The binder covered a stretch of a YigZ family protein from the Bacteroidota/Chlorobiota group where short strand segments, their neighbouring loops and a little of a helix form the surface. This patch mixes charged side chains with aromatic rings and glycines, which leave the backbone exposed.

The target sequence, possibly a single domain of the protein, was: MSDTYRTIDESARAEQTVEGSRFLAEAMPVSDRRAVTECIETICEREHKATHHCTAYRLGREGEDFRYDDDGEPSGTAGKPILRQIDARDLTNTLVVVTRYFGGTELGTGGLARAYGDAASAALDRASLVERVVRTPVRVRFDYDDTAPAEQVLRQFDTEVQESTYTDVTTLTVGVRPSEVEAFVDAFTNALSDRGELLGVGG

The starting design, a helical minibinder of 70 residues, was: NEEERREIREFFERLIARMKESGMDPEQIADIERMFEEAMAAGKSVDSLYYFLSNVIHIFEKFLRYVARQ

All structures here were predicted, and every verdict on binding was computed from them rather than measured. Each candidate carried one swap in the binder and was compared with the parent sequence, meaning the best design up to that point.

With p.Tyr51Met in place, predicted binding was weaker than for the parent sequence. The binder's Tyr51, in its third helix, had rested against the target's Phe102 and Glu106. The candidate could not be placed reliably on the target, so its contacts are unknown, but a flexible methionine may be a poor substitute for a flat, hydroxyl-bearing ring.

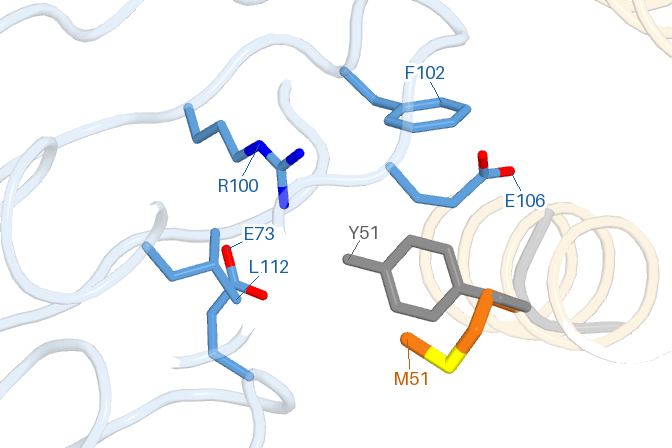
The p.Tyr51Met site near target Arg100, Phe102 and Glu106, with the old side chain in gray, the new one in orange and target residues in blue. Throughout, dashed lines are the polar contacts of just the one model drawn; some don't hold up in repeat predictions, and the text doesn't count them.

Against the same baseline, p.Lys62Asp sharply lowered predicted affinity. The binder's Lys62, further along that helix, had lain against the target's Thr51 and His53, hydrogen-bonded to His53 and formed a salt bridge with Asp71. No dependable binding arrangement emerged. Aspartate probably removed both the reach and the positive charge this site used.

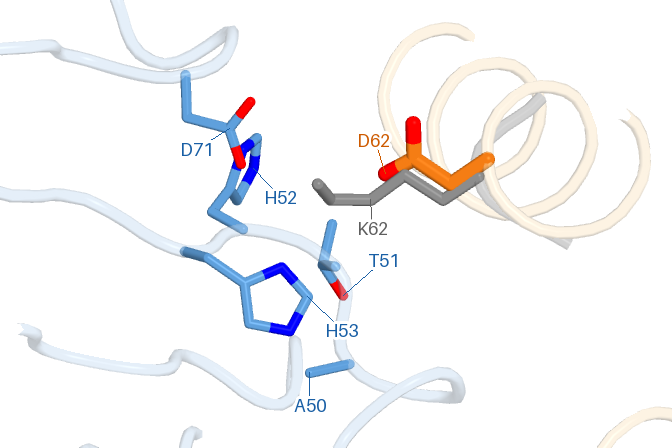
The p.Lys62Asp candidate laid onto the earlier design's pose, beside target Thr51, His53 and Asp71.

One would expect the p.Asp31Glu candidate to bind about as tightly as the parent sequence. Neither side chain at this position in the binder's second helix touched the target consistently, so a longer acid presumably had little to alter.

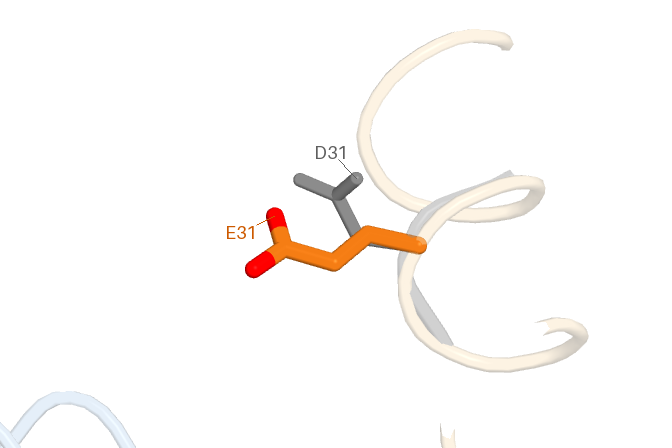
The p.Asp31Glu site, with no target residue close enough to be drawn.

Predicted affinity following p.Ile59Leu turned out higher. Both residues sat against the target's Thr51, so the contacts do not explain the gain. Leucine branches further from the backbone and generally suits helices better, which may have helped in the binder's third helix. This candidate became the parent sequence.

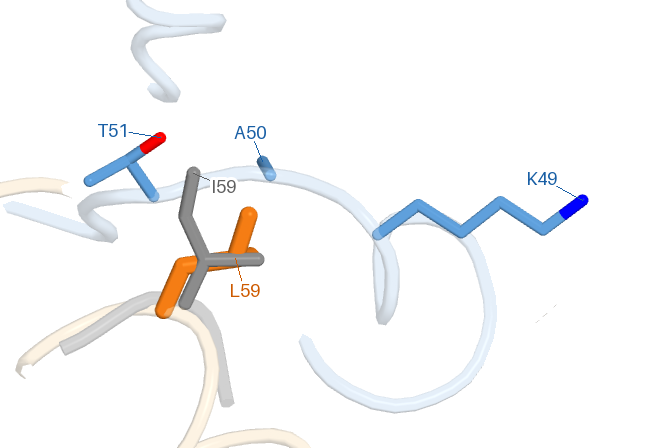
The p.Ile59Leu site beside target Lys49, Ala50 and Thr51.

The bottom line on p.Tyr66Ala was much poorer predicted binding. Near the end of the binder's third helix, Tyr66 had leaned on the target's His48. With only a methyl group left, the complex could not be modelled with confidence, suggesting that the ring helped seat this end of the helix.

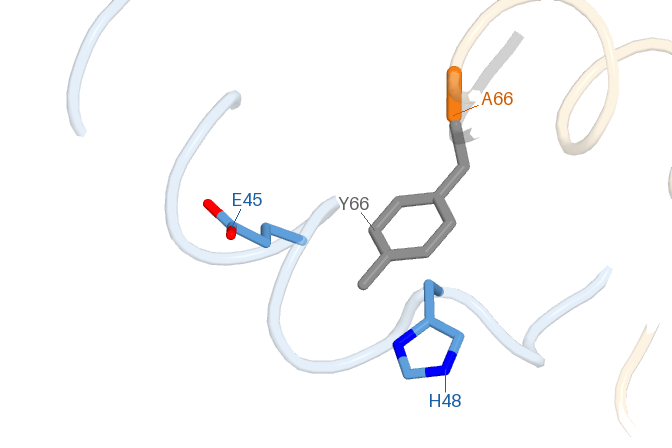
The p.Tyr66Ala site near target Glu45 and His48.

With p.Tyr51Phe in place, modelled binding was weaker. In the current parent sequence, Tyr51 hydrogen-bonded to the target's Arg100 as well as touching Phe102 and Glu106. Phenylalanine kept only the Glu106 contact, while the binder's Asn55 lost its packing against target Thr51, and Lys62 its packing against His53. The missing hydroxyl may have both supplied a bond and positioned the ring.

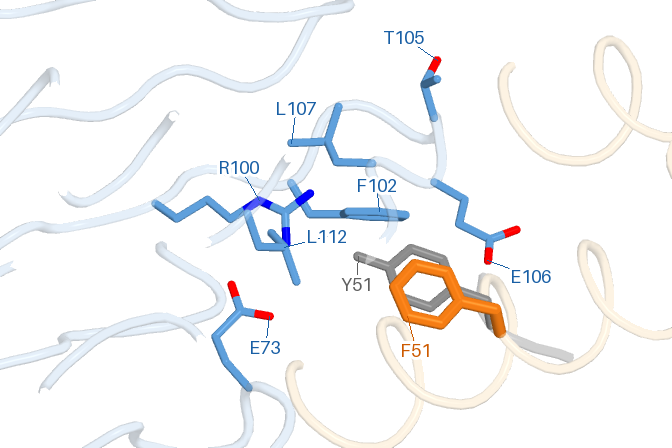
The p.Tyr51Phe site among target Arg100, Phe102 and Glu106.

Relative to the parent sequence, p.Leu59His lowered predicted affinity. Histidine still met the target's Thr51 and added a hydrogen bond to the backbone of Lys49, but the binder's Asn55 no longer rested on Thr51. An extra hydrogen bond need not pay off: the polar ring perhaps fitted less well than leucine's compact hydrocarbon.

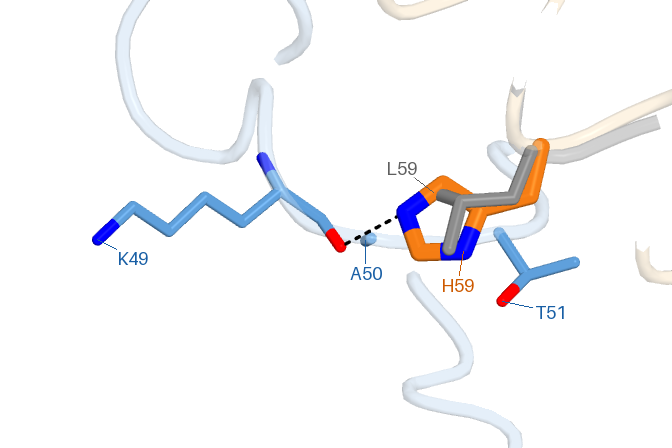
The p.Leu59His site beside target Lys49, Ala50 and Thr51.

The p.Tyr51Asp candidate would be expected to bind more weakly than the parent sequence. Aspartate gave up tyrosine's contacts with the target's Arg100, Phe102 and Glu106, and put a negative charge near that glutamate. The binder's Asn55 and Lys62 lost the same packing as with phenylalanine. Repulsion may have contributed, but all three replacements lacked tyrosine's combination of ring and hydroxyl.

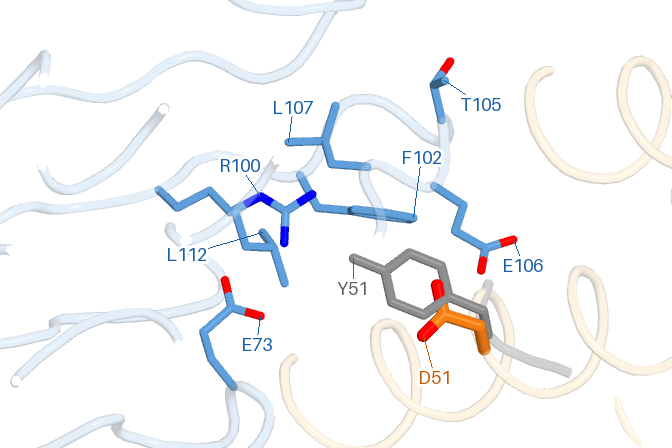
The p.Tyr51Asp site near target Arg100, Phe102 and Glu106.

Computed affinity following p.His58Asp turned out far lower. The binder's His58, midway along the third helix, had nestled against the target's Thr51, His52, Asp71 and Gly72, hydrogen-bonding to the backbone of Thr51 and Asp71. The candidate's position on the target was uncertain. A short acid would plausibly cover less of this site and be repelled by Asp71.

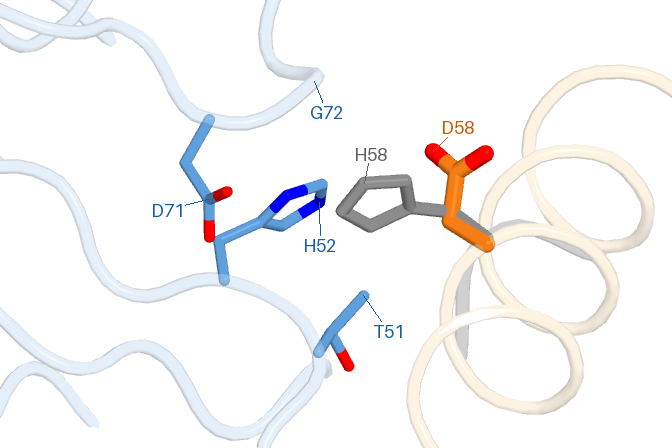
The p.His58Asp site among target Thr51, His52, Asp71 and Gly72.

For p.Lys62Met, the verdict was much poorer predicted binding, again without a trustworthy model of the complex. Methionine approximates lysine's hydrocarbon stem but cannot reproduce its salt bridge to the target's Asp71 or its hydrogen bond to His53. Together with the aspartate result, this suggested that the charged tip mattered.

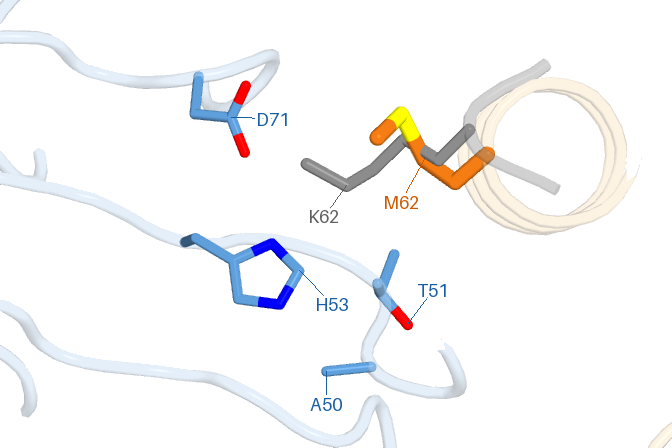
The p.Lys62Met site near target Thr51, His53 and Asp71.

With p.Asn55Asp in place, predicted binding was weaker. The binder's Asn55, in the third helix, had touched the target's Thr51 and Phe102 and hydrogen-bonded to His52. Aspartate kept the Thr51 and His52 interactions and gained a salt bridge to Arg100, though it lay near the like-charged Glu73. Both it and the binder's Tyr51 lost contact with Phe102, which may have outweighed the new bridge.

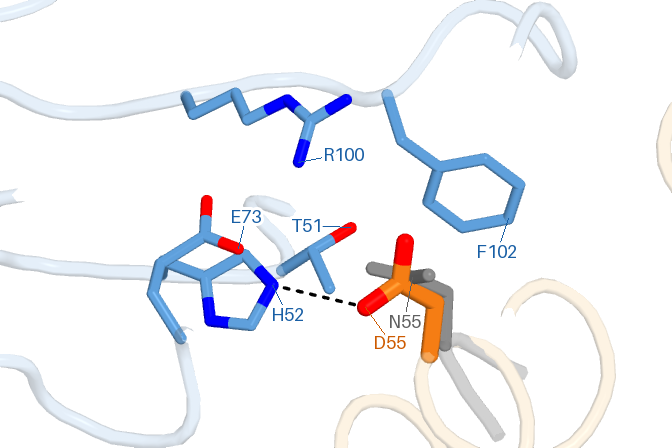
The p.Asn55Asp site among target Thr51, His52, Glu73, Arg100 and Phe102.

Compared with the parent sequence, p.Asp25Ser reduced modelled affinity. From a binder loop, Asp25 had pressed against the target's Lys49 and formed a salt bridge with it. Neutral serine only grazed the lysine, so losing the charge pair was the likely cost.

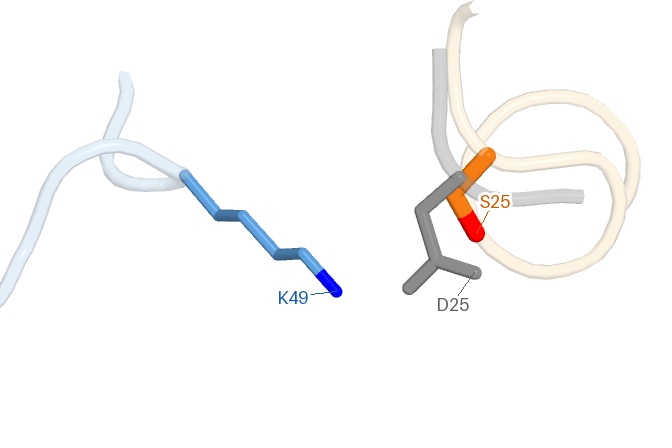
The p.Asp25Ser site beside target Lys49.

One would expect the p.Gln28Val candidate to hold the target more weakly. The binder's Gln28, in the second helix, had touched the target's Lys49 and hydrogen-bonded to its backbone. Valine preserved the contact but had no side-chain group to make the bond, which probably explained the decline.

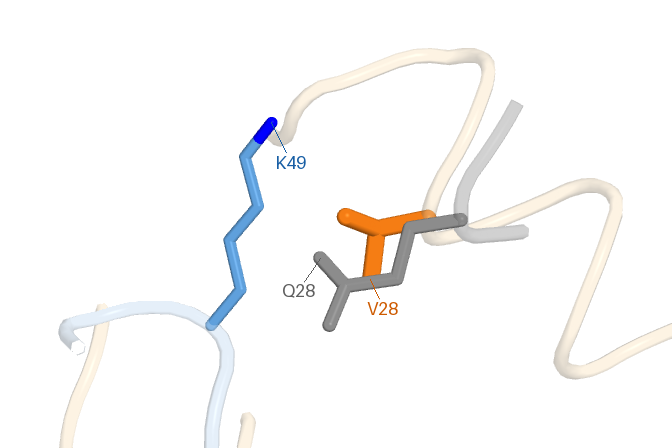
The p.Gln28Val site beside target Lys49.

Predicted affinity following p.Arg69Asn turned out essentially unchanged. Near the binder's C-terminus, Arg69 had only brushed the target's Glu41 and Glu45, and asparagine made no lasting contact. The binder's Lys62 also stopped packing against target His53, at no evident cost. Opposite charges in such loose contact apparently added little.

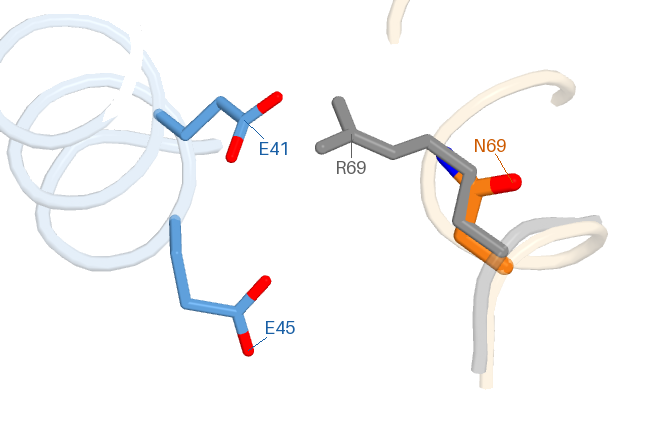
The p.Arg69Asn site near target Glu41 and Glu45.

The bottom line on p.Gln28Leu was far poorer predicted binding. Like valine, leucine touched the target's Lys49 without glutamine's backbone hydrogen bond. The binder's Leu59 now also reached Lys49, while its Asn55 and His58 lost their packing against Thr51. This wider rearrangement may explain the larger penalty.

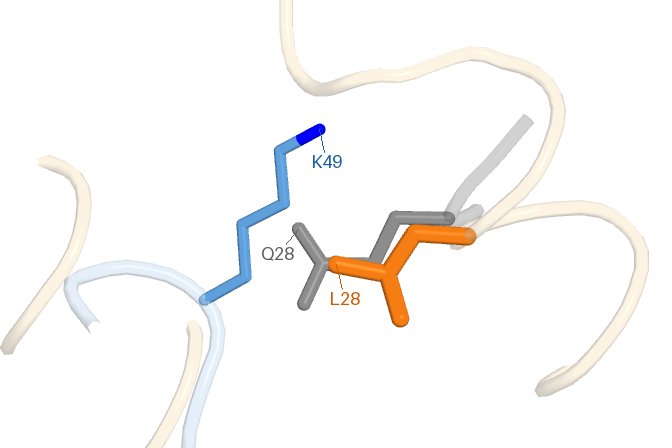
The p.Gln28Leu site beside target Lys49.

With p.Asn55Glu in place, predicted binding was stronger than for the parent sequence. Glutamate kept the hydrogen bond to the target's His52 and the contact with Phe102, and now packed against His52 instead of Thr51. It lay near the like-charged Glu73, and the binder's Ser48 lost a hydrogen bond to target Glu106. Since aspartate carried the same charge and fared worse, the extra length probably made the difference, letting the side chain lie against both rings. The swap joined Leu59 in the parent sequence.

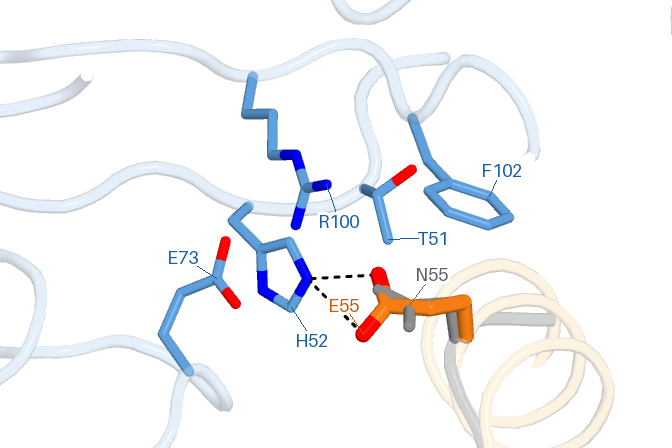
The p.Asn55Glu site among target Thr51, His52, Glu73, Arg100 and Phe102.

With this updated baseline, p.His58Tyr raised predicted affinity. In this parent sequence, His58 had rested on the target's Thr51 and His52 and hydrogen-bonded to the backbone of Thr51 and Asp71. Tyrosine extended the packing to Asp71 and Gly72, bonding to the backbone of both and to the Asp71 side chain. It gave up the Thr51 backbone bond, but the binder's Lys62 gained one. A larger, neutral ring with a hydrogen-bond donor seemed to suit this acidic loop, and the swap was kept.

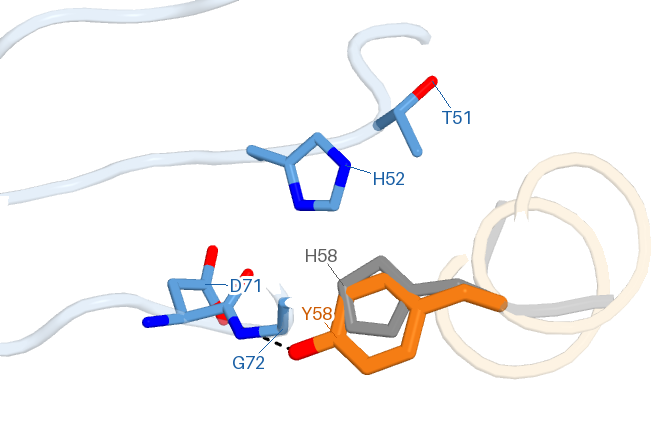
The p.His58Tyr site among target Thr51, His52, Asp71 and Gly72.

The best design overall combined p.Ile59Leu, p.Asn55Glu and p.His58Tyr. Its interface was modelled with confidence, and it was predicted to bind far better than the starting design.

Its sequence was: NEEERREIREFFERLIARMKESGMDPEQIADIERMFEEAMAAGKSVDSLYYFLSEVIYLFEKFLRYVARQ

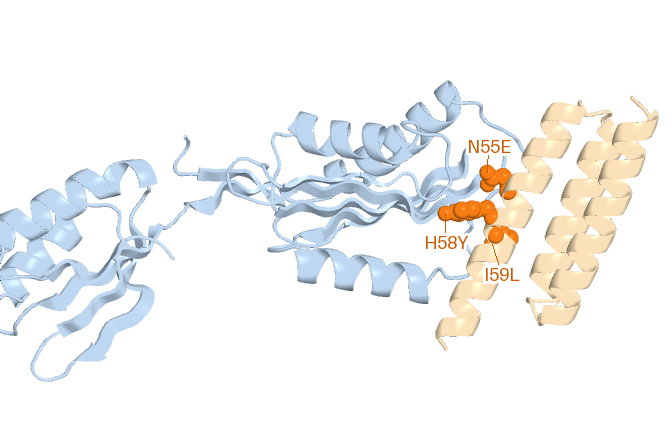
The whole final complex, with the target in pale blue, the binder in pale orange and the side chains that differ from the start as orange spheres.

For this target, the predictions favored an interface carried mainly by the binder's third helix. They preferred tyrosine at position 51, spanning the target's Arg100, Phe102 and Glu106, and glutamate at 55, long enough to lie against His52 and Phe102. Further along, they favored tyrosine at 58 for the target's Asp71 and Gly72, leucine at 59 against Thr51, lysine at 62 for Asp71 and His53, and a tyrosine ring at 66 against His48. The target's Lys49 was best served by an acid at binder position 25 and a glutamine at 28 that could bond to its backbone. The binder's Met35 and Phe52 covered the target's loop around Gly104 but were never varied, while positions 31 and 69 tolerated the swaps tried.

The predictions argued against aspartate at binder positions 51, 55, 58 and 62, against removing the charge at 25 or 62, and against hydrocarbon side chains at 28. They also disfavored losing the hydroxyl at 51 or the ring at 66, and accepting a new polar bond at the expense of packing, as happened with histidine at 59.